# Side-chain replacements in a minibinder against RecO

The target was the DNA repair protein RecO.

Target sequence: MAGSYKARGIVLHTVKYGESSLVAYLFTDVGGRQTYMIQGVRSSRGRGNKAALFQPMFLLEFEGVEQPHAEMHRMKEVRNLVPLSSVPFDVRKSTVSLFMAEVLYRLIREVEANEPLFDFLCSAVQQLDRMEQGVANFHLWFLVRLSAYLGFYPGNEYRDGGWFDIRSGLFCDAMPQHRTCMGPASARLLGGLMEREAAELDSLRLGRGERLEFMEAMLIFFGYHFDAIHSVQSLRILREVFC

Starting binder sequence: MKKYKRLIKEMADELNLDSDGLFDNKGKAKRFYKRALRLLEKRDDFEGRIQYKILKFFKSEIF

All structures and effects described here come from a structure prediction model, not from measurement, and real binding may differ.

## 1. R43->A

The first step made the replacement R43->A in the loop between the binder's second and third helices. The arginine had only grazed the target's K16. The predicted binding outlook was strongly negative.

The model could no longer place the binder reliably. So slight a contact did not explain this, though the arginine may have helped shape the loop. The starting design was kept.

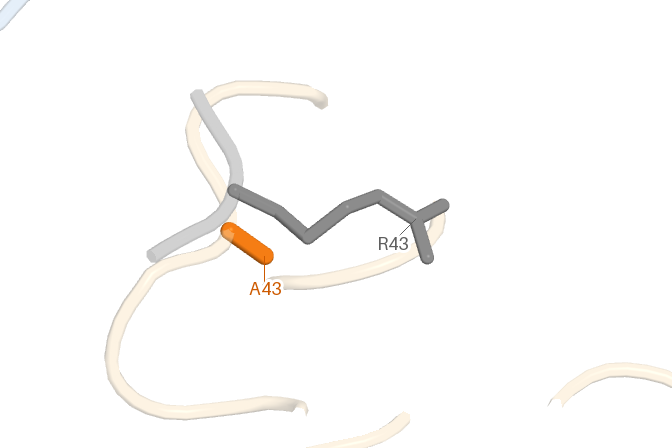
R43->A, with no target residue near enough to draw; close-ups show the old side chain in gray, the new in orange and target residues in blue. These views use one predicted model apiece and draw its polar contacts as dashes; the text goes by what most predictions agree on, which may be fewer bonds.

## 2. E10->M

E10, in the binder's first helix, formed a salt bridge with the target's R236 but also lay near the like-charged E240. Per the model, E10->M probably left affinity about the same.

Methionine only brushed those residues. An uncharged side chain removed both an attraction and a repulsion, which may have cancelled out. The replacement was not carried forward.

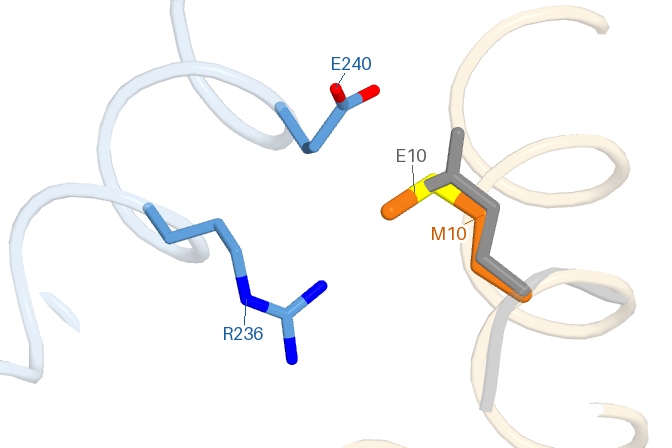
E10->M with target residues R236 and E240.

## 3. L7->K

L7, also in the first helix, rested against the target's E240. After L7->K, predicted binding moved downward relative to the best design so far.

Lysine kept that contact and added a salt bridge to E240, while binder residues F46 and I54 gained contacts with the target's L98 and I237, respectively. However, the binder lost the salt bridges from its R6 to E240 and its E14 to R236, along with the backbone hydrogen bond from its E41 to the target's K16. The new charge pair apparently cost more than it supplied, and leucine stayed.

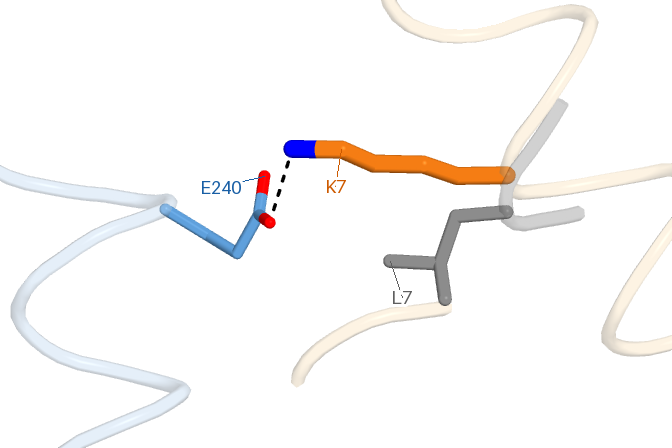
L7->K with target residue E240, the old binder superimposed on the new pose.

## 4. F46->L

F46, in the binder's third helix, nestled among the target's H13, A101, E102 and Y105. In the model, F46->L was a large regression from the best design so far.

No dependable binding arrangement emerged. Leucine is hydrophobic too, so the site probably required the particular size and flat shape of the phenyl ring. Phenylalanine was retained.

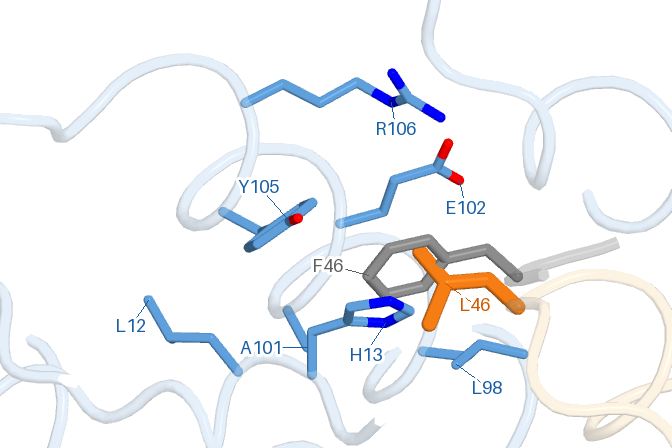
F46->L with nearby target residues, including H13, A101, E102 and Y105.

## 5. E14->D

E14, in the binder's first helix, made a salt bridge with the target's R236. As a result of E14->D, predicted affinity was neither appreciably gained nor lost.

Aspartate, shorter by one methylene group, made the same salt bridge. The long, flexible arginine could presumably reach either acid. The design kept E14.

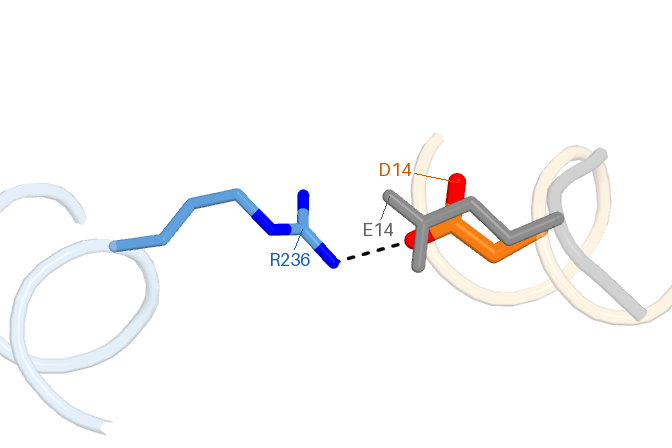
E14->D with target residue R236.

## 6. D44->Y

The binder's loop residue D44 lay along a target strand. It made a backbone hydrogen bond to H13, touched V15 and K16, and engaged K16 through both a salt bridge and a hydrogen bond to that residue's backbone. Once D44->Y was introduced, the modelled interaction weakened sharply.

The binder's position became uncertain. A bulky, neutral ring was probably a poor substitute for a compact acid suited to both the strand's backbone and its lysine. The replacement was dropped.

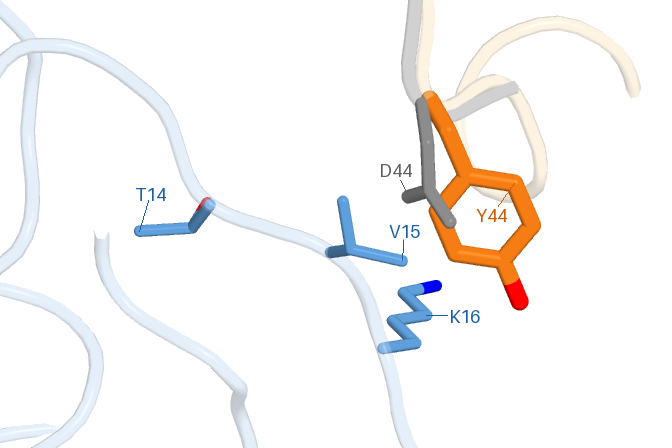
D44->Y with target residues T14, V15 and K16.

## 7. F46->A

This step replaced the binder's F46, the ring set against the target's H13, A101, E102 and Y105, with alanine. The computed outlook for binding was very unfavorable.

The model found no convincing complex. A methyl group would leave most of the ring's space empty, which supported the idea that this site needed a close fit. F46 stayed.

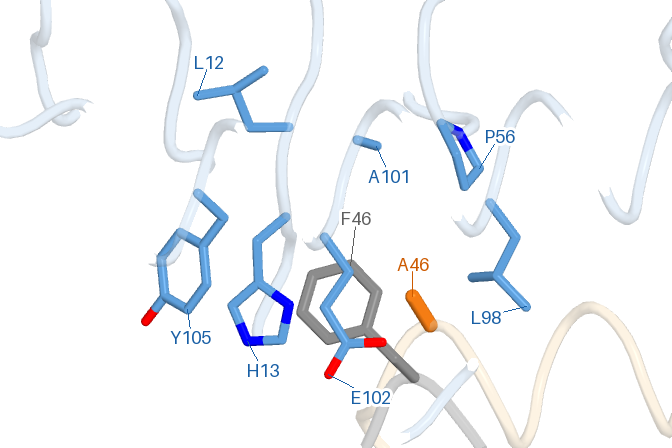
F46->A with nearby target residues, including H13, A101, E102 and Y105.

## 8. Y4->E

Y4, near the start of the binder's first helix, leaned on the target's V241. Per the model, Y4->E probably lowered affinity.

Glutamate found no lasting partner, and the binder's E47 lost its contact with the target's I237. A charged group was likely less suitable than an aromatic ring for covering a nonpolar valine. Tyrosine was kept.

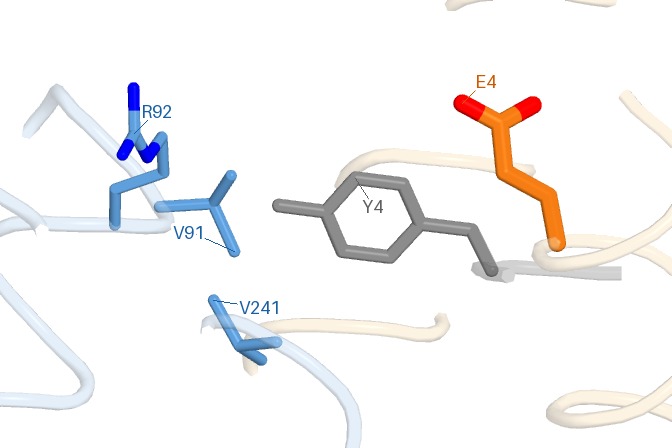
Y4->E with target residues V91, R92 and V241.

## 9. D44->L

Leucine next replaced the binder's D44, which had bonded to the target's H13 and K16 and touched V15. Predicted binding fell far below that of the best design so far.

The model gave no trustworthy placement. Leucine branches much as aspartate does, but its side chain offers neither charge nor hydrogen bonding, suggesting that shape alone was insufficient. The replacement was discarded.

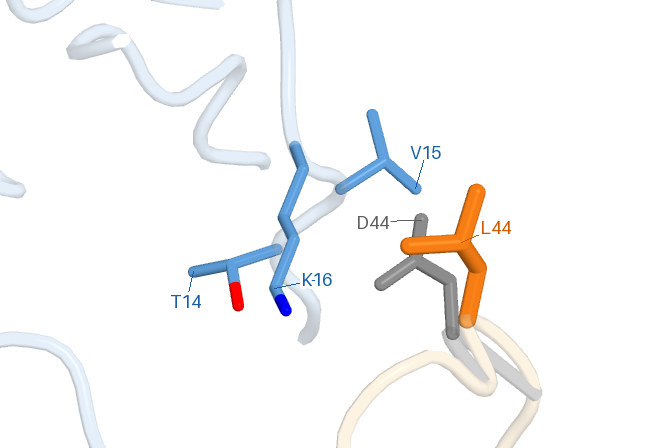
D44->L with target residues T14, V15 and K16.

## 10. E47->I

E47, in the binder's third helix, paired with the target's R236 through a salt bridge and touched I237. In the prediction, E47->I amounted to no real change from the best design so far.

Isoleucine lay against the target's Q233 and I237. Its packing may have compensated for the missing salt bridge. With no clear advantage, it was not adopted.

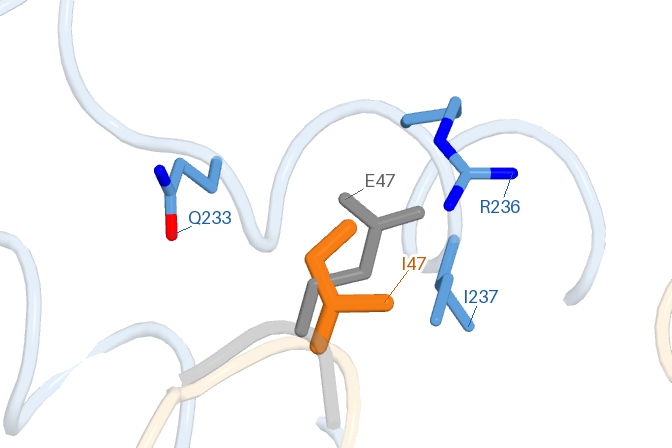
E47->I with target residues Q233, R236 and I237.

## 11. F57->I

F57, toward the end of the binder's third helix, contacted the target's V91. As a result of F57->I, predicted affinity was gained.

Isoleucine reached F89 and D90 in a target loop as well as V91, and the neighboring binder residue F58 now touched V91 too. The binder's E47 and R49 lost packing against the target's I237 and L98, respectively. The smaller, branched side chain probably let this end of the helix settle more snugly against the loop. This became the best design so far.

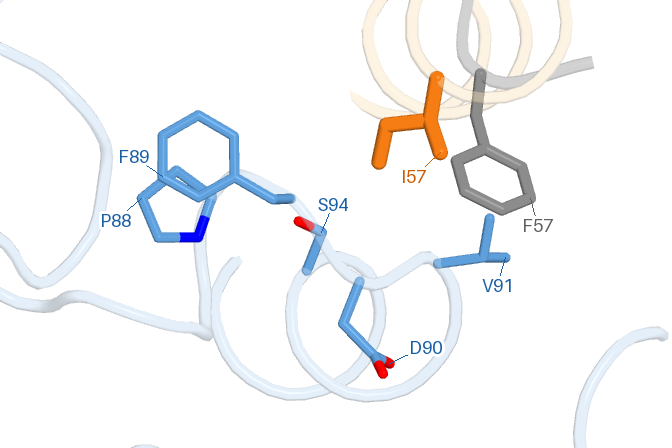
F57->I with target residues P88, F89, D90, V91 and S94.

## 12. E10->K

In the design carrying I57, the binder's E10 sat near the target's like-charged E240 and no longer showed a salt bridge to R236. Once E10->K was introduced, the modelled interaction strengthened.

Lysine lay along E240 and formed a salt bridge with it. Reversing the charge likely turned a repulsion into an attraction, which neutral methionine could not do. Step 3 had also paired a lysine with E240, but here the other contacts survived. K10 was carried forward with I57.

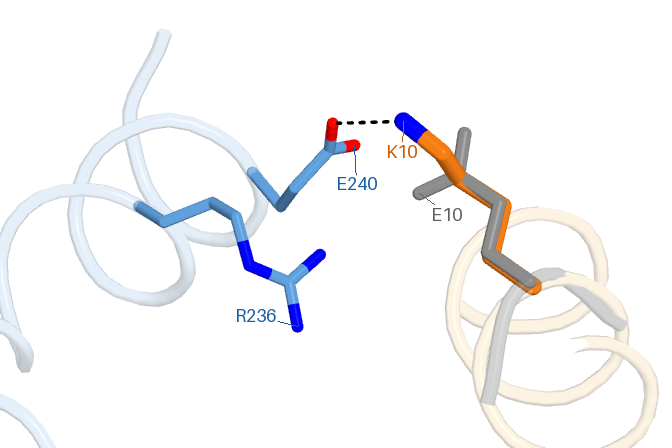
E10->K with target residues R236 and E240.

## 13. D44->A

The binder's D44, still engaged with the target's H13, V15 and K16, was trimmed to alanine. The predicted binding outlook was markedly negative.

The model could not settle on a bound arrangement. Since alanine is small, crowding could not explain every loss at this position, and the missing polar, charged group was the likelier common cause. D44 remained.

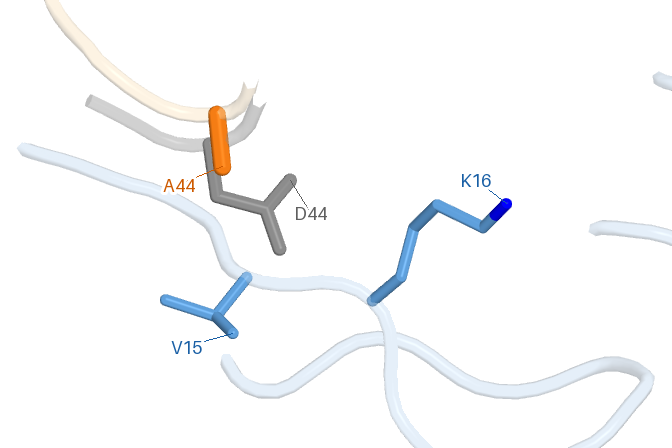
D44->A with target residues V15 and K16.

## 14. E41->S

E41, in the binder's second helix, used its backbone to hydrogen bond with the target's K16. Per the model, E41->S probably lowered affinity a great deal.

Serine preserved that bond, and the binder's F46 gained contact with the target's L98. However, binder residue D44 lost its salt bridge to K16, while I57 and F58 lost their contacts with the target's D90 and V91, respectively. The local contact did not explain the drop, but these wider changes suggested a shift in how the binder sat. Glutamate was retained.

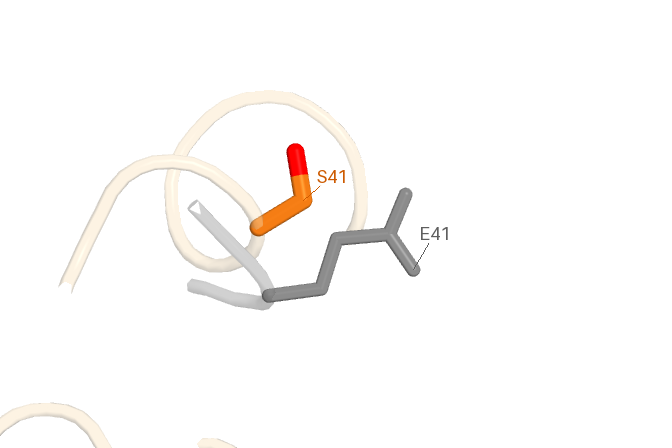
E41->S, with no target residue near enough to draw.

## 15. D44->N

The replacement D44->N put an amide in place of the binder's acid, beside the target's H13, V15 and K16. Computed binding moved downward from the best design so far.

Asparagine preserved the hydrogen bonds to H13 and K16 and the contact with V15, but lost the salt bridge and packing with K16. Its penalty was milder than those of tyrosine, leucine and alanine. Together, these variants suggested that a compact hydrogen-bonding group held the loop in place and that negative charge added further support. Aspartate stayed.

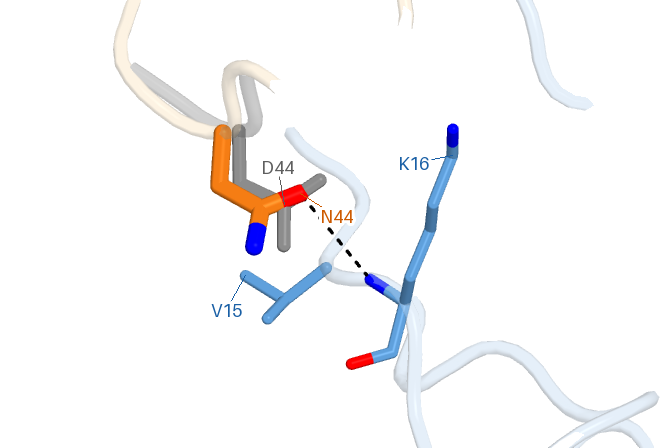
D44->N with target residues V15 and K16.

## 16. I50->S

I50, in the binder's third helix, sat against the target's L98, S234 and I237. The model rated I50->S an improvement on the best design so far.

Serine still touched L98 and I237, though not S234. Meanwhile, the binder's F46 gained contact with the target's L98, and its K53 with P88. Shrinking a hydrophobic interface residue is often costly, but here it may have relieved crowding and let neighbors approach the target. S50 joined K10 and I57.

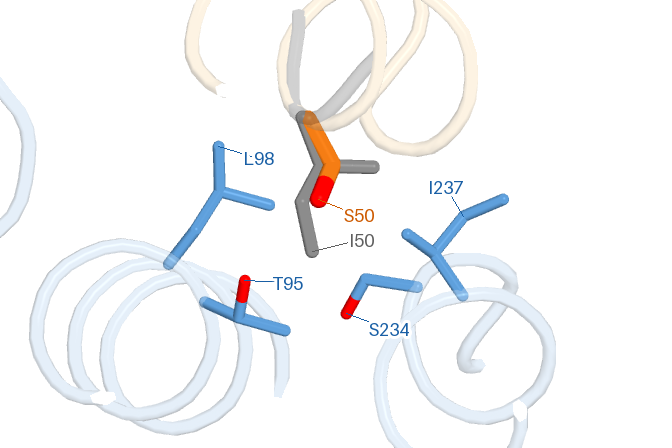
I50->S with target residues T95, L98, S234 and I237.

## 17. F46->Y

The binder's F46 now lay against the target's H13, L98, E102 and Y105, and F46->Y added a hydroxyl to its ring. As a result, much of the predicted affinity was lost.

No reliable complex was obtained. The hydroxyl may have lacked room or a hydrogen-bonding partner. Alongside leucine and alanine, this pointed to a site closely matched to phenylalanine, which was kept.

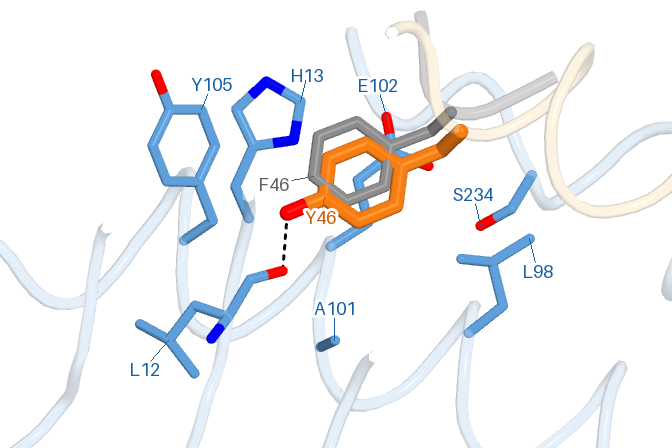
F46->Y with nearby target residues, including H13, L98, E102 and Y105.

## The resulting design

The best design overall came from step 16 and combined F57->I, E10->K and I50->S. It had a confidently modelled interface and was predicted to bind far better than the starting design.

Final binder sequence: MKKYKRLIKKMADELNLDSDGLFDNKGKAKRFYKRALRLLEKRDDFEGRSQYKILKIFKSEIF

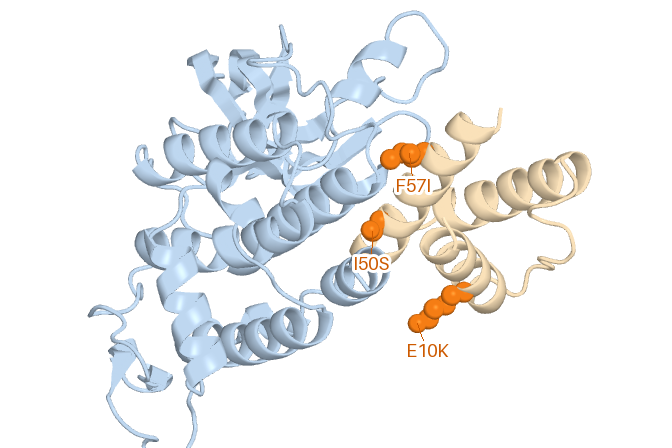
The whole final complex, with the target in pale blue, the binder in pale orange and side chains that differ from the start as orange spheres.

## What the predictions favored for RecO

The predictions favored two demanding anchors on the binder: phenylalanine at 46, against the target's H13, L98, E102 and Y105, and aspartate at 44, against the strand bearing H13 to K16. The binder's R49 also hydrogen bonded to this strand, at T14, but was never varied. Nearby binder residues E41 and R43 were best preserved despite their sparse contacts.

Along the binder's third helix, smaller side chains were favored at two positions: serine at 50, facing the target's L98 and I237, and isoleucine at 57, facing its F89 to V91. In the first helix, the model preferred lysine at 10 opposite the target's E240. Binder position 14 accepted either acid opposite the target's R236, and position 47 accepted glutamate or isoleucine.

The predictions argued against altering the ring at binder position 46, removing the acid at 44, or introducing glutamate at 4 or lysine at 7. A new salt bridge was favored only where the surrounding contacts held.